Side-chain changes in a minibinder directed at a Sphingobacterium hungaricum N-acetyltransferase

The site on this N-acetyltransferase from Sphingobacterium hungaricum poses a problem of mixed chemistry. It runs along the enzyme's N-terminal strand, where backbone amides lie among methionine, valine and asparagine side chains, and it is flanked by helices and loops bearing charged groups. A binder must cover the nonpolar surface while accommodating the polar atoms beside it.

Target sequence: MIMYMNIVIASDLHLALTDKSQLEELFMTIQENRDHLIQYLSWVEGMTSLEPLAAYIDQCDYNYWAGTDISFVIVYQEKIVGRIGLHYINRHNRNGAIGYWLKKSVEGKGIISACCKKLIDYAFEKVGLERLELKAAVQNQRSRSVAERMGFQQEGIMRNAEIVNGTFNDLVLYAMLKEDWEQARRDEIHAI

Starting 64-residue minibinder: MNVYYMGIKKLFELFPDVSIFYPKKEKDSVTFYPLNKKGEIELIVYFYLVNGKLKYTYKRLESR

Modelled complex:
């Protein structure tokens, strides 16, 4: 029996590796939050039925076993409320990117920050990355605030780096190095 | 109710240092395989319901 990974964060918050059992609940969460999600997520417009989501989940499974992506649903109080993952993992260069979304009604509760902290730890400790990237549209202040609070450093602006609903967005490139993460952990331990 | 979610909550209470675990779900029970800091399975926790109340047993495996 294949057992898929979970990461517990709190008594009412965990990450579950993407799998097909999540299809219908995840689809409903996306549909109920389309206006919120479509602003910055290019894939939302095409997510109009179960079939493209099922195909996406199949791709997530393939990418997990290929070692290029590790993606999860966020489960808060027994409901799927979003997704978070490591993407574009390059095992030779030991880098990757973190990406996430959260439904509107649970924003402002520290959920994304808690999930990111655990996934960043996982990326550096278990996946063995040396560099972790986060890209956010320059106007996406919520996502940029998360990156900055988590200790990512801005490295530049990638002009016309993403097209969303026919409009090209500039993306801010944030990065965290393993040595930055190690320094932050040392500082956290000594502050107690 | 849902033994899987009840088990996650209880797992965190019993073993607060656990982060990564693998579940094996059954109809009315679940087995969790938490990883230690080295990424090894060293603990097995079994959760089940008796009259709607969560019960558990656990076993620590020998280090490799």
């Amino acid at each position: 029996m294949i057992m898929y990974m979970n990461i517990v964060i709190a008594s009412d918050l965990h990450l579950a590796l993407t799998d097909k059992s999540q299809l219908e609940e995840l689809f409903m969460t996306i549909q109920e939050n389309r206006d919120h999600l479509i602003q910055y997520l290019s894939w939302v417009e095409g997510m109009t039925s179960l079939e493209p989501l099922a195909a996406y989940i199949d791709q997530c499974d393939y990418n997990y076993w290929a070692g290029t992506d590790i993606s999860f649903v966020i489960v808060y109080q027994e409901k799927i409320v979003g997704r978070i993952g490591l993407h574009y993992i390059n095992r030779h260069n030991r880098n990757g990117a973190i990406g996430y979304w959260l439904k509107k009604s649970v924003e402002g509760k520290g959920i994304i920050s808690a999930c990111c902290k655990k996934l960043i730890d996982y990326a550096f400790e278990k996946v063995g990355l040396e560099r972790l990237e986060l890209k956010a549209a320059v106007q996406n202040q919520r996502s940029r605030s998360v990156a900055e609070r988590m200790g990512f450093q801005q490295e530049g602006i990638m002009r016309n780096a993403e097209i969303v609903n026919g409009t090209f967005n500039d993306l801010v490139l944030y990065a965290m190095l393993k040595e930055d993460w190690e320094q932050a952990r040392r500082d956290e331990i000594h502050a107690i | 109710m849902n033994v899987y979610y009840m088990g996650i909550k209880k797992l965190f209470e019993l073993f607060p240092d656990v982060s990564i675990f693998y579940p094996k779900k059954e109809k009315d029970s679940v087995t969790f395989y938490p990883l230690n800091k080295k990424g090894e399975i060293e603990l097995i926790v079994y959760f089940y319901l008796v009259n709607g109340k969560l019960k558990y047993t656990y076993k620590r495996l020998e280090s490799r």

All structures and binding outcomes described here were computed predictions, not measurements. In the starting model, the binder's first strand and the loop before it ran along the target's strand, while its first helix lay against the target from Asn6 to His14. Each round mutated the best design so far, called the reference, and was compared with it.

In round 1, Y4T and Y5N, both in the binder's first helix, were together expected to reduce affinity. Binder Tyr4 had formed a hydrogen bond with target Asn6, and binder Tyr5 had rested against target His14, Val75 and Glu78. The variant could not be placed reliably on the target. The shorter replacements probably lacked the reach and surface of the rings, although their separate effects were unresolved.

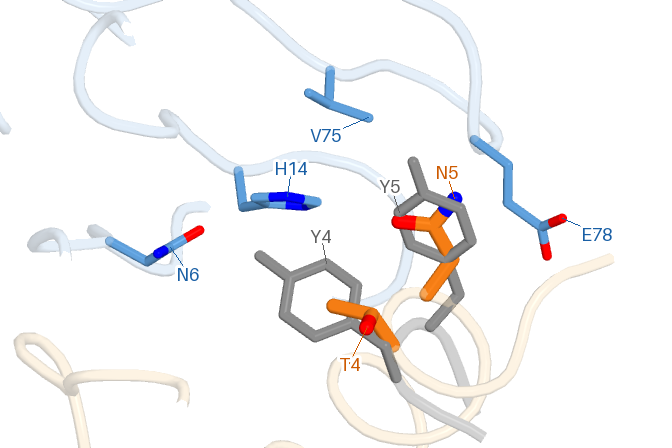
Y5N and Y4T near target Asn6, His14, Val75 and Glu78, with old side chains in gray, new ones in orange and target residues in blue. The close-ups each come from a single predicted structure, whose polar contacts are dashed; the discussion ignores those that don't recur across predictions.

Round 2 combined K9Y in the first helix with F21S in the first strand and was predicted to be deleterious. Binder Lys9 had only grazed target Ser11, whereas binder Phe21 had covered target Asn6 and Val8 and hydrogen-bonded to Asn6 through the backbone. No dependable binding mode emerged. Loss of the phenyl ring was a plausible cause, but a contribution from K9Y could not be excluded.

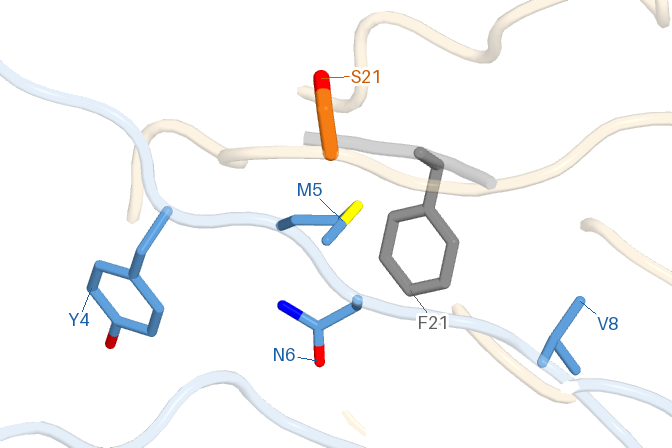
F21S, with the variant laid onto the earlier design's pose, beside target Tyr4, Met5, Asn6 and Val8.

F21Q alone, in round 3, was also expected to reduce affinity, and the model again found no convincing placement. Glutamine can make the same backbone hydrogen bonds as phenylalanine, which suggested that its polar side chain was a poor cover for target Asn6 and Val8.

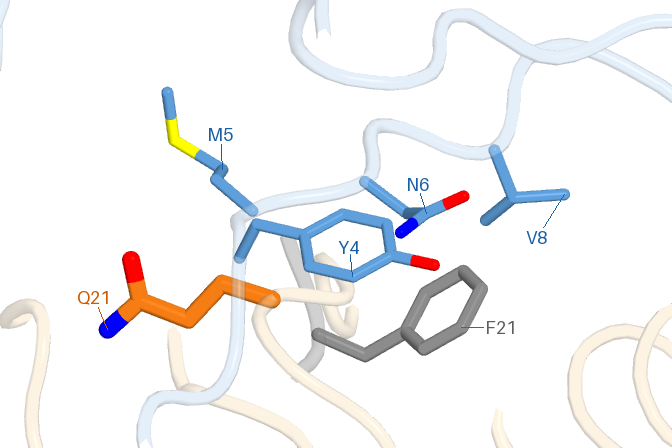
F21Q, with the variant laid onto the earlier design's pose, beside target Tyr4, Met5, Asn6 and Val8.

Round 4 paired I8H in the first helix with K38Y in a loop, and the prediction was deleterious. Binder Ile8 had leaned on target His14, while binder Lys38 had made only glancing contact with target Lys126. The variant's position was uncertain. A polar ring may have fitted badly in place of isoleucine, but neither mutation was tested alone. The starting design remained the reference.

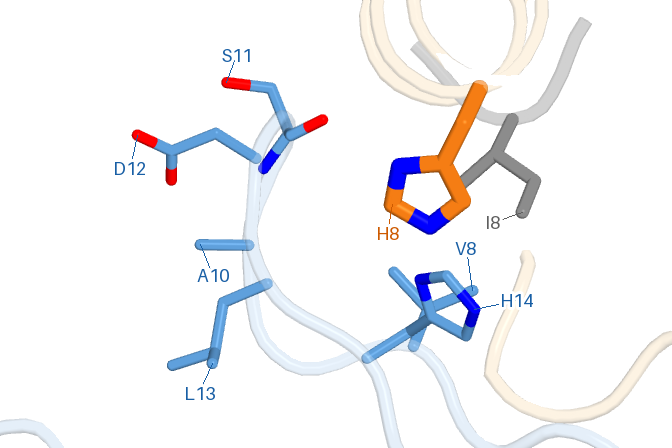
I8H among target Val8, Ala10, Ser11, Asp12, Leu13 and His14.

In round 5, F12H in the first helix was expected to enhance affinity greatly. Binder His12 lay against target Val8, Ala10 and Ser11, as phenylalanine had, and binder Ile8 gained contact with Val8. The smaller, more polar ring may have suited this partly polar patch and let the helix settle closer, although the contacts changed little for so large a gain. This variant became the reference.

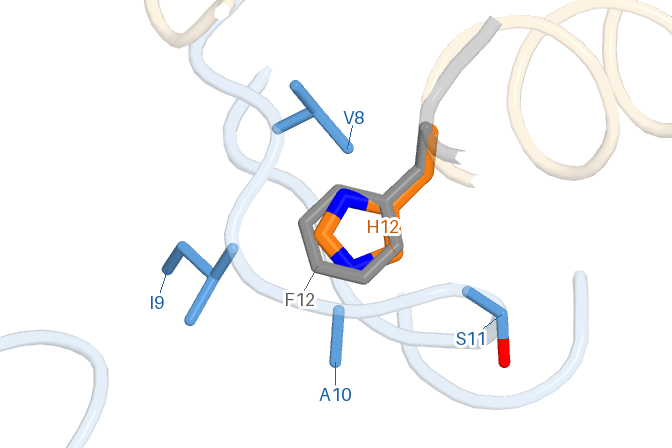
F12H beside target Val8, Ile9, Ala10 and Ser11.

F21L, in round 6, was predicted to be strongly deleterious. Binder Leu21 kept the backbone hydrogen bond to target Asn6 and the contact with Val8, but no longer covered Asn6 as the phenyl ring had. In this background, a smaller nonpolar side chain apparently supported the strand pairing less well.

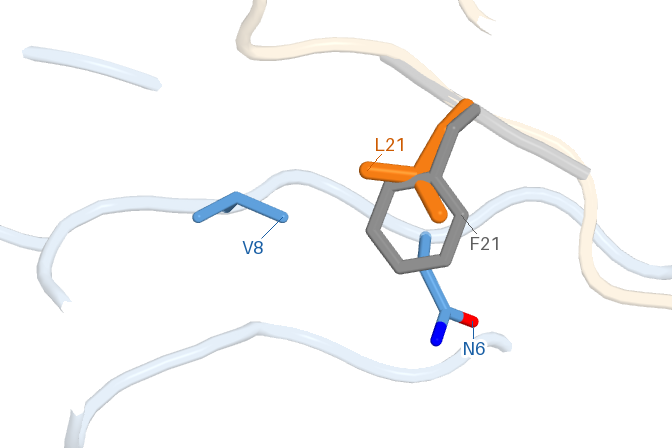
F21L beside target Asn6 and Val8.

Round 7 introduced I20F and F21Y into the first strand, with a large expected reduction in affinity. Binder Ile20 had nestled against target Met5, Tyr122 and Lys126, and binder Phe21 against Asn6 and Val8. The model could not position the variant with confidence. Both mutations added bulk, so crowding at either site was possible.

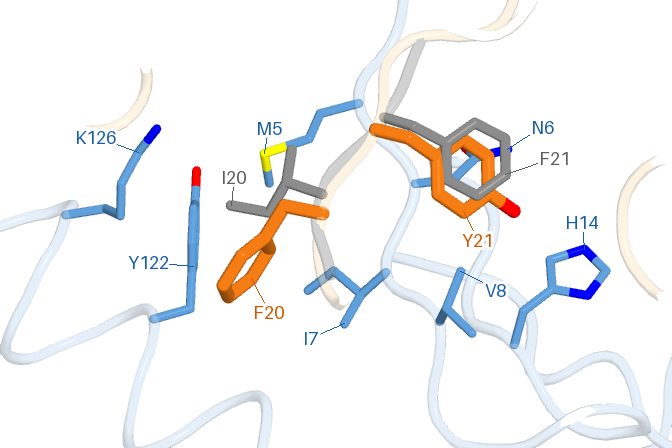
I20F and F21Y with target Met5, Asn6, Ile7, Val8, His14, Tyr122 and Lys126.

The round 8 pair, I8V in the first helix and K25R in the first strand, was predicted to be strongly deleterious. Binder Val8 still touched target His14 but, one carbon shorter than isoleucine, no longer reached target Val8. Neither lysine nor arginine at binder position 25 held a persistent contact. The lost helix contact offered a tentative explanation, though K25R may have contributed.

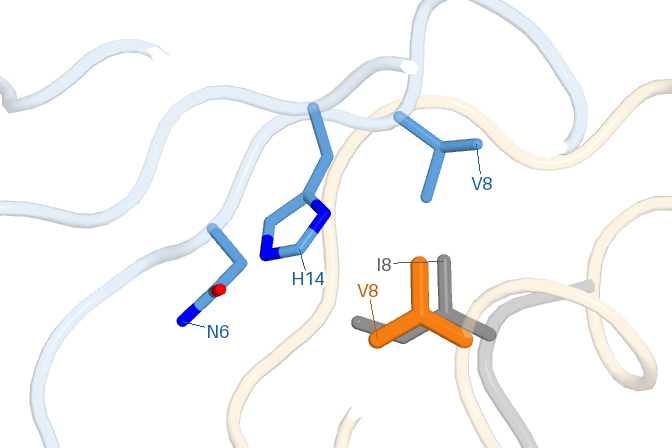
I8V near target Asn6, Val8 and His14.

In round 9, H12V in the first helix and Y33R in the second strand were expected to reduce affinity. Binder Val12 retained target Val8 and Ser11 but lost Ala10, and binder Ile8 drew away from Val8. Binder Arg33 did not keep the tyrosine's contact with target Met3. Removing the rings thus thinned the packing at separate sites, and either loss could have mattered.

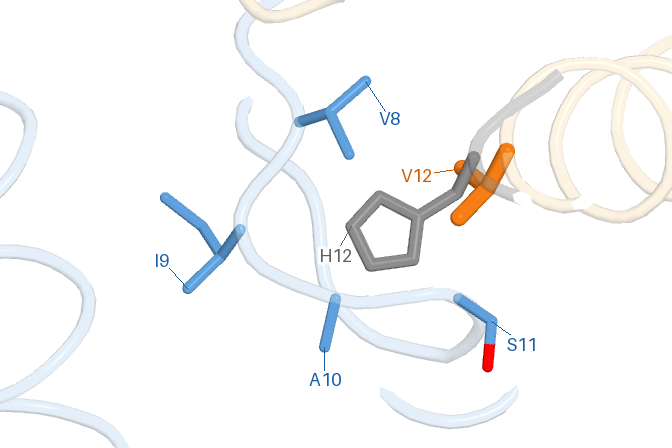
H12V beside target Val8, Ile9, Ala10 and Ser11.

Round 10 combined Y4M in the first helix with K25E in the first strand and was predicted to be highly deleterious. In the reference, binder Tyr4 hydrogen-bonded to target Asn6 and His14, while binder Lys25 had no lasting partner. No reliable complex was obtained. Methionine lacks the tyrosine hydroxyl and glutamate reverses the lysine's charge, so either change might have been responsible.

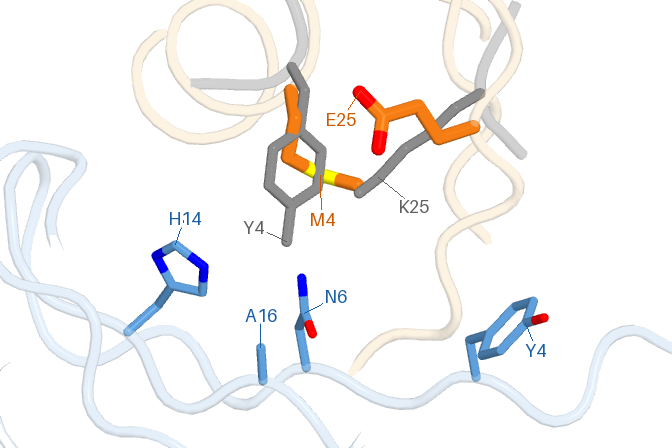
Y4M and K25E with target Tyr4, Asn6, His14 and Ala16.

Y33F, in round 11, was predicted to be neutral. Phenylalanine in the binder's second strand met target Met3 just as tyrosine had, suggesting that the hydroxyl added little. The F12H design remained the reference.

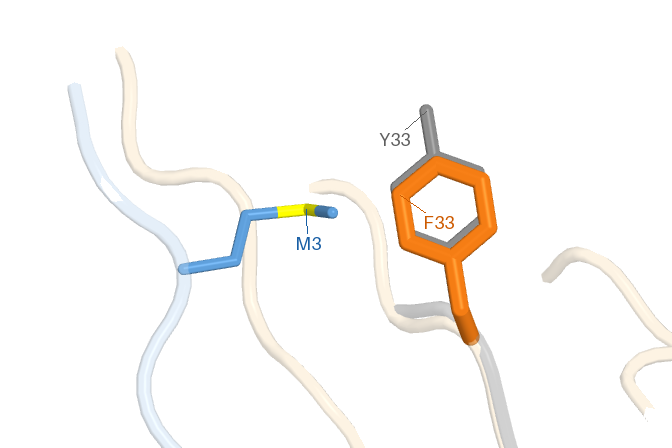
Y33F beside target Met3.

In round 12, F21L and P23V in the first strand were together expected to enhance affinity. Binder Val23 kept proline's contact with target Asn6 and added a backbone hydrogen bond to target Tyr4. Proline has no amide hydrogen to donate, so its replacement plausibly extended the strand pairing. Binder Leu21 kept its backbone bond and, unlike in round 6, covered both Asn6 and Val8. Binder Tyr4 gained packing against target His14, while binder Ile8 lost target Val8 and binder Tyr22 lost target Tyr4. Since F21L alone had been unfavorable, the benefit appeared to depend on P23V. Both mutations entered the reference.

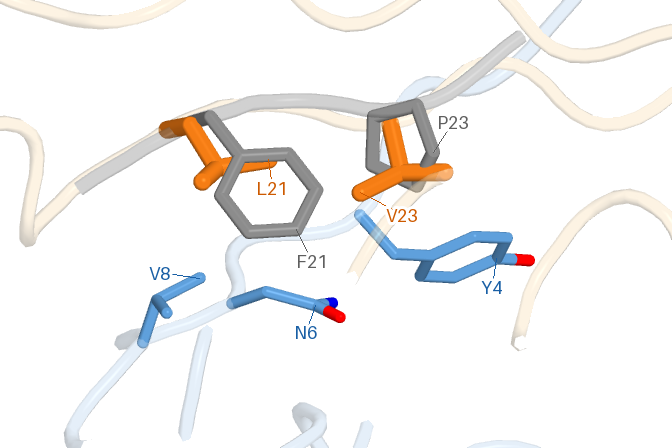
F21L and P23V along target Tyr4, Asn6 and Val8.

Round 13 repeated Y33F in this new background, and it was expected to leave affinity essentially unchanged. Either ring again lay against target Met3, and binder Tyr33 was retained.

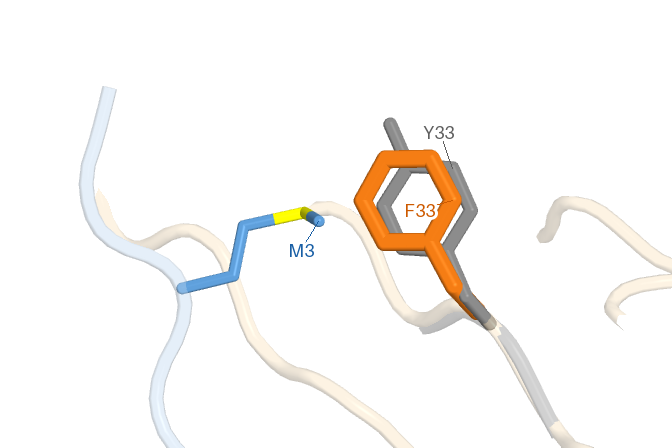
Y33F next to target Met3.

Round 14 brought F32M in the second strand and Y48T in the third, and was predicted to be beneficial. Neither position engaged the target steadily before or after. Elsewhere, binder Lys25 formed a salt bridge with target Asp19 and a hydrogen bond with Ser21, and binder Tyr4 gained packing against target Asn6. The mutations may have acted indirectly by adjusting the binder's sheet, but the contacts did not show how, or which was responsible. Both were carried forward.

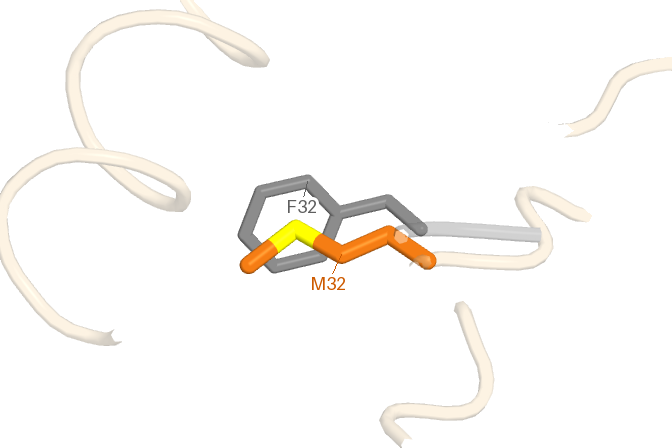
F32M, with no target residue close enough to be drawn.

In round 15, I20T and L21I in the first strand were predicted to be neutral. Binder Thr20 kept target Met5 but lost Tyr122 and Lys126. Binder Ile21 preserved the backbone bond and packing at target Asn6 and reached Val8, which leucine no longer did in this reference. Binder Lys25 lost its links to target Asp19 and Ser21, and binder Lys37 its backbone hydrogen bond to target Lys126. The contacts did not readily explain why these losses cost so little. The reference was unchanged.

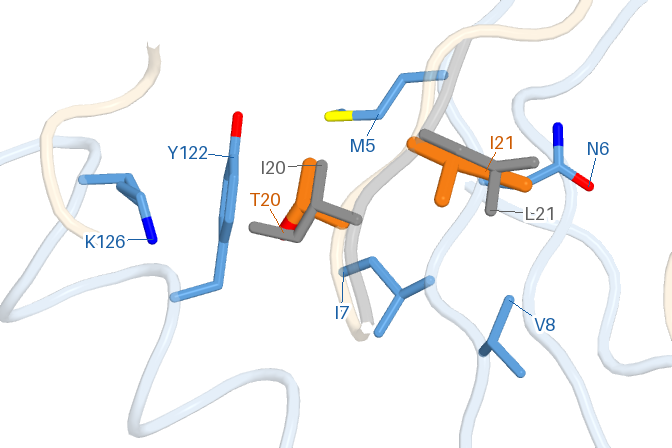
I20T and L21I with target Met5, Asn6, Ile7, Val8, Tyr122 and Lys126.

Round 16, with Y22E in the first strand and K37R in a loop, was expected to reduce affinity. Binder Glu22 kept the tyrosine's contacts with target Met3 and Met5 and added a hydrogen bond to the Met5 backbone. Binder Arg37 kept the backbone bond to target Lys126 and formed a salt bridge with Glu125, but approached the like charge of Arg185. Binder Ser19 and Leu21 gained contacts with target Val8, while binder Lys25 lost target Ser21. A carboxylate against the methionines, or repulsion between the arginines, may have outweighed the new interactions.

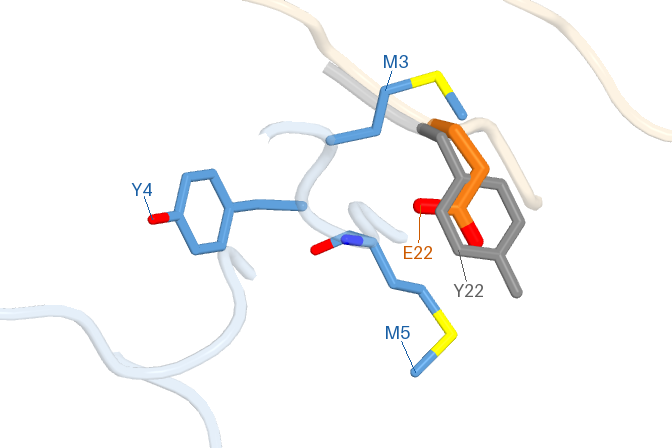
Y22E beside target Met3, Tyr4 and Met5.

K25M, in round 17, was predicted to be strongly deleterious. Without the lysine's ammonium group, this first-strand position lost its salt bridge to target Asp19 and its hydrogen bond to Ser21. Binder Tyr4 also lost packing against target Asn6, although binder Ser19 gained a hydrogen bond to the target Val8 backbone. The result suggested that the charge was useful, though round 15 had lost the same lysine contacts without a penalty, so they were probably not the whole explanation.

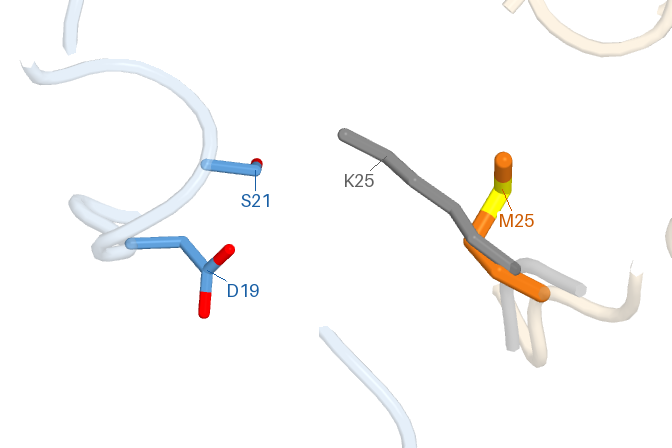
K25M near target Asp19 and Ser21.

In round 18, the reversion V23P was expected to reduce affinity sharply. Binder Pro23 still touched target Asn6, but the backbone hydrogen bond to target Tyr4 disappeared, as did the links from binder Lys25 to target Asp19 and Ser21. Renewed contacts of binder Leu21 with target Val8 and binder Tyr22 with target Tyr4 did not compensate. This supported the inference from round 12 that a free backbone amide at position 23 helped to secure the pairing.

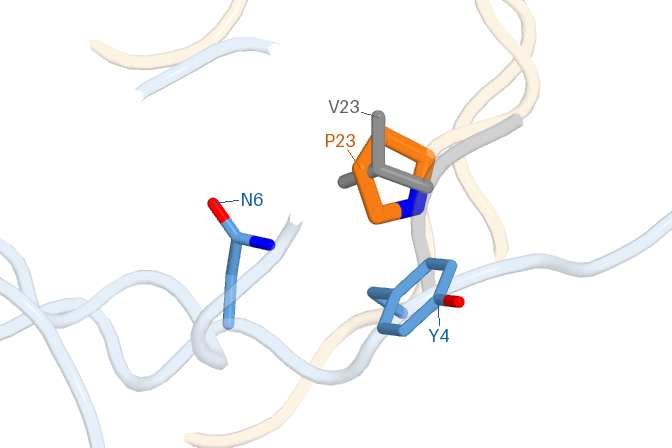
V23P beside target Tyr4 and Asn6.

The best design overall was that of round 14, carrying F12H, F21L, P23V, F32M and Y48T. Its interface was modelled with confidence, and it was predicted to bind far better than the starting design.

Final sequence: MNVYYMGIKKLHELFPDVSILYVKKEKDSVTMYPLNKKGEIELIVYFTLVNGKLKYTYKRLESR

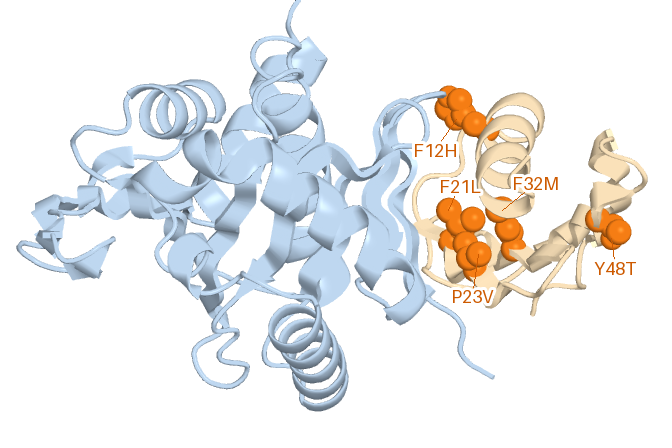
The whole final complex, with the target in pale blue, the binder in pale orange and side chains that differ from the start as orange spheres.

Taken together, the predictions favored a binder that paired with the target's N-terminal strand, with backbone hydrogen bonds from binder positions 19, 21 and 23 to target Val8, Asn6 and Tyr4. Valine was preferred to proline at position 23. Position 21 called for a nonpolar side chain, with leucine succeeding only alongside Val23. Nearby, the preferred design set Ile20 against target Met5, Tyr122 and Lys126, although threonine was tolerated together with Ile21. It also kept Tyr22 against the target's methionines, Tyr33 or an equally acceptable phenylalanine against target Met3, and Lys25 facing target Asp19 and Ser21.

In the binder's helix, the predictions favored histidine at position 12 over target Val8, Ala10 and Ser11. They also supported keeping Tyr4, Tyr5 and Ile8 around target His14, though these were changed only in double mutants. The clearest things to avoid were proline at binder position 23, a polar side chain at 21 and methionine in place of Lys25. Added bulk at positions 20 and 21, and glutamate at 22 combined with arginine at 37, were also disfavored.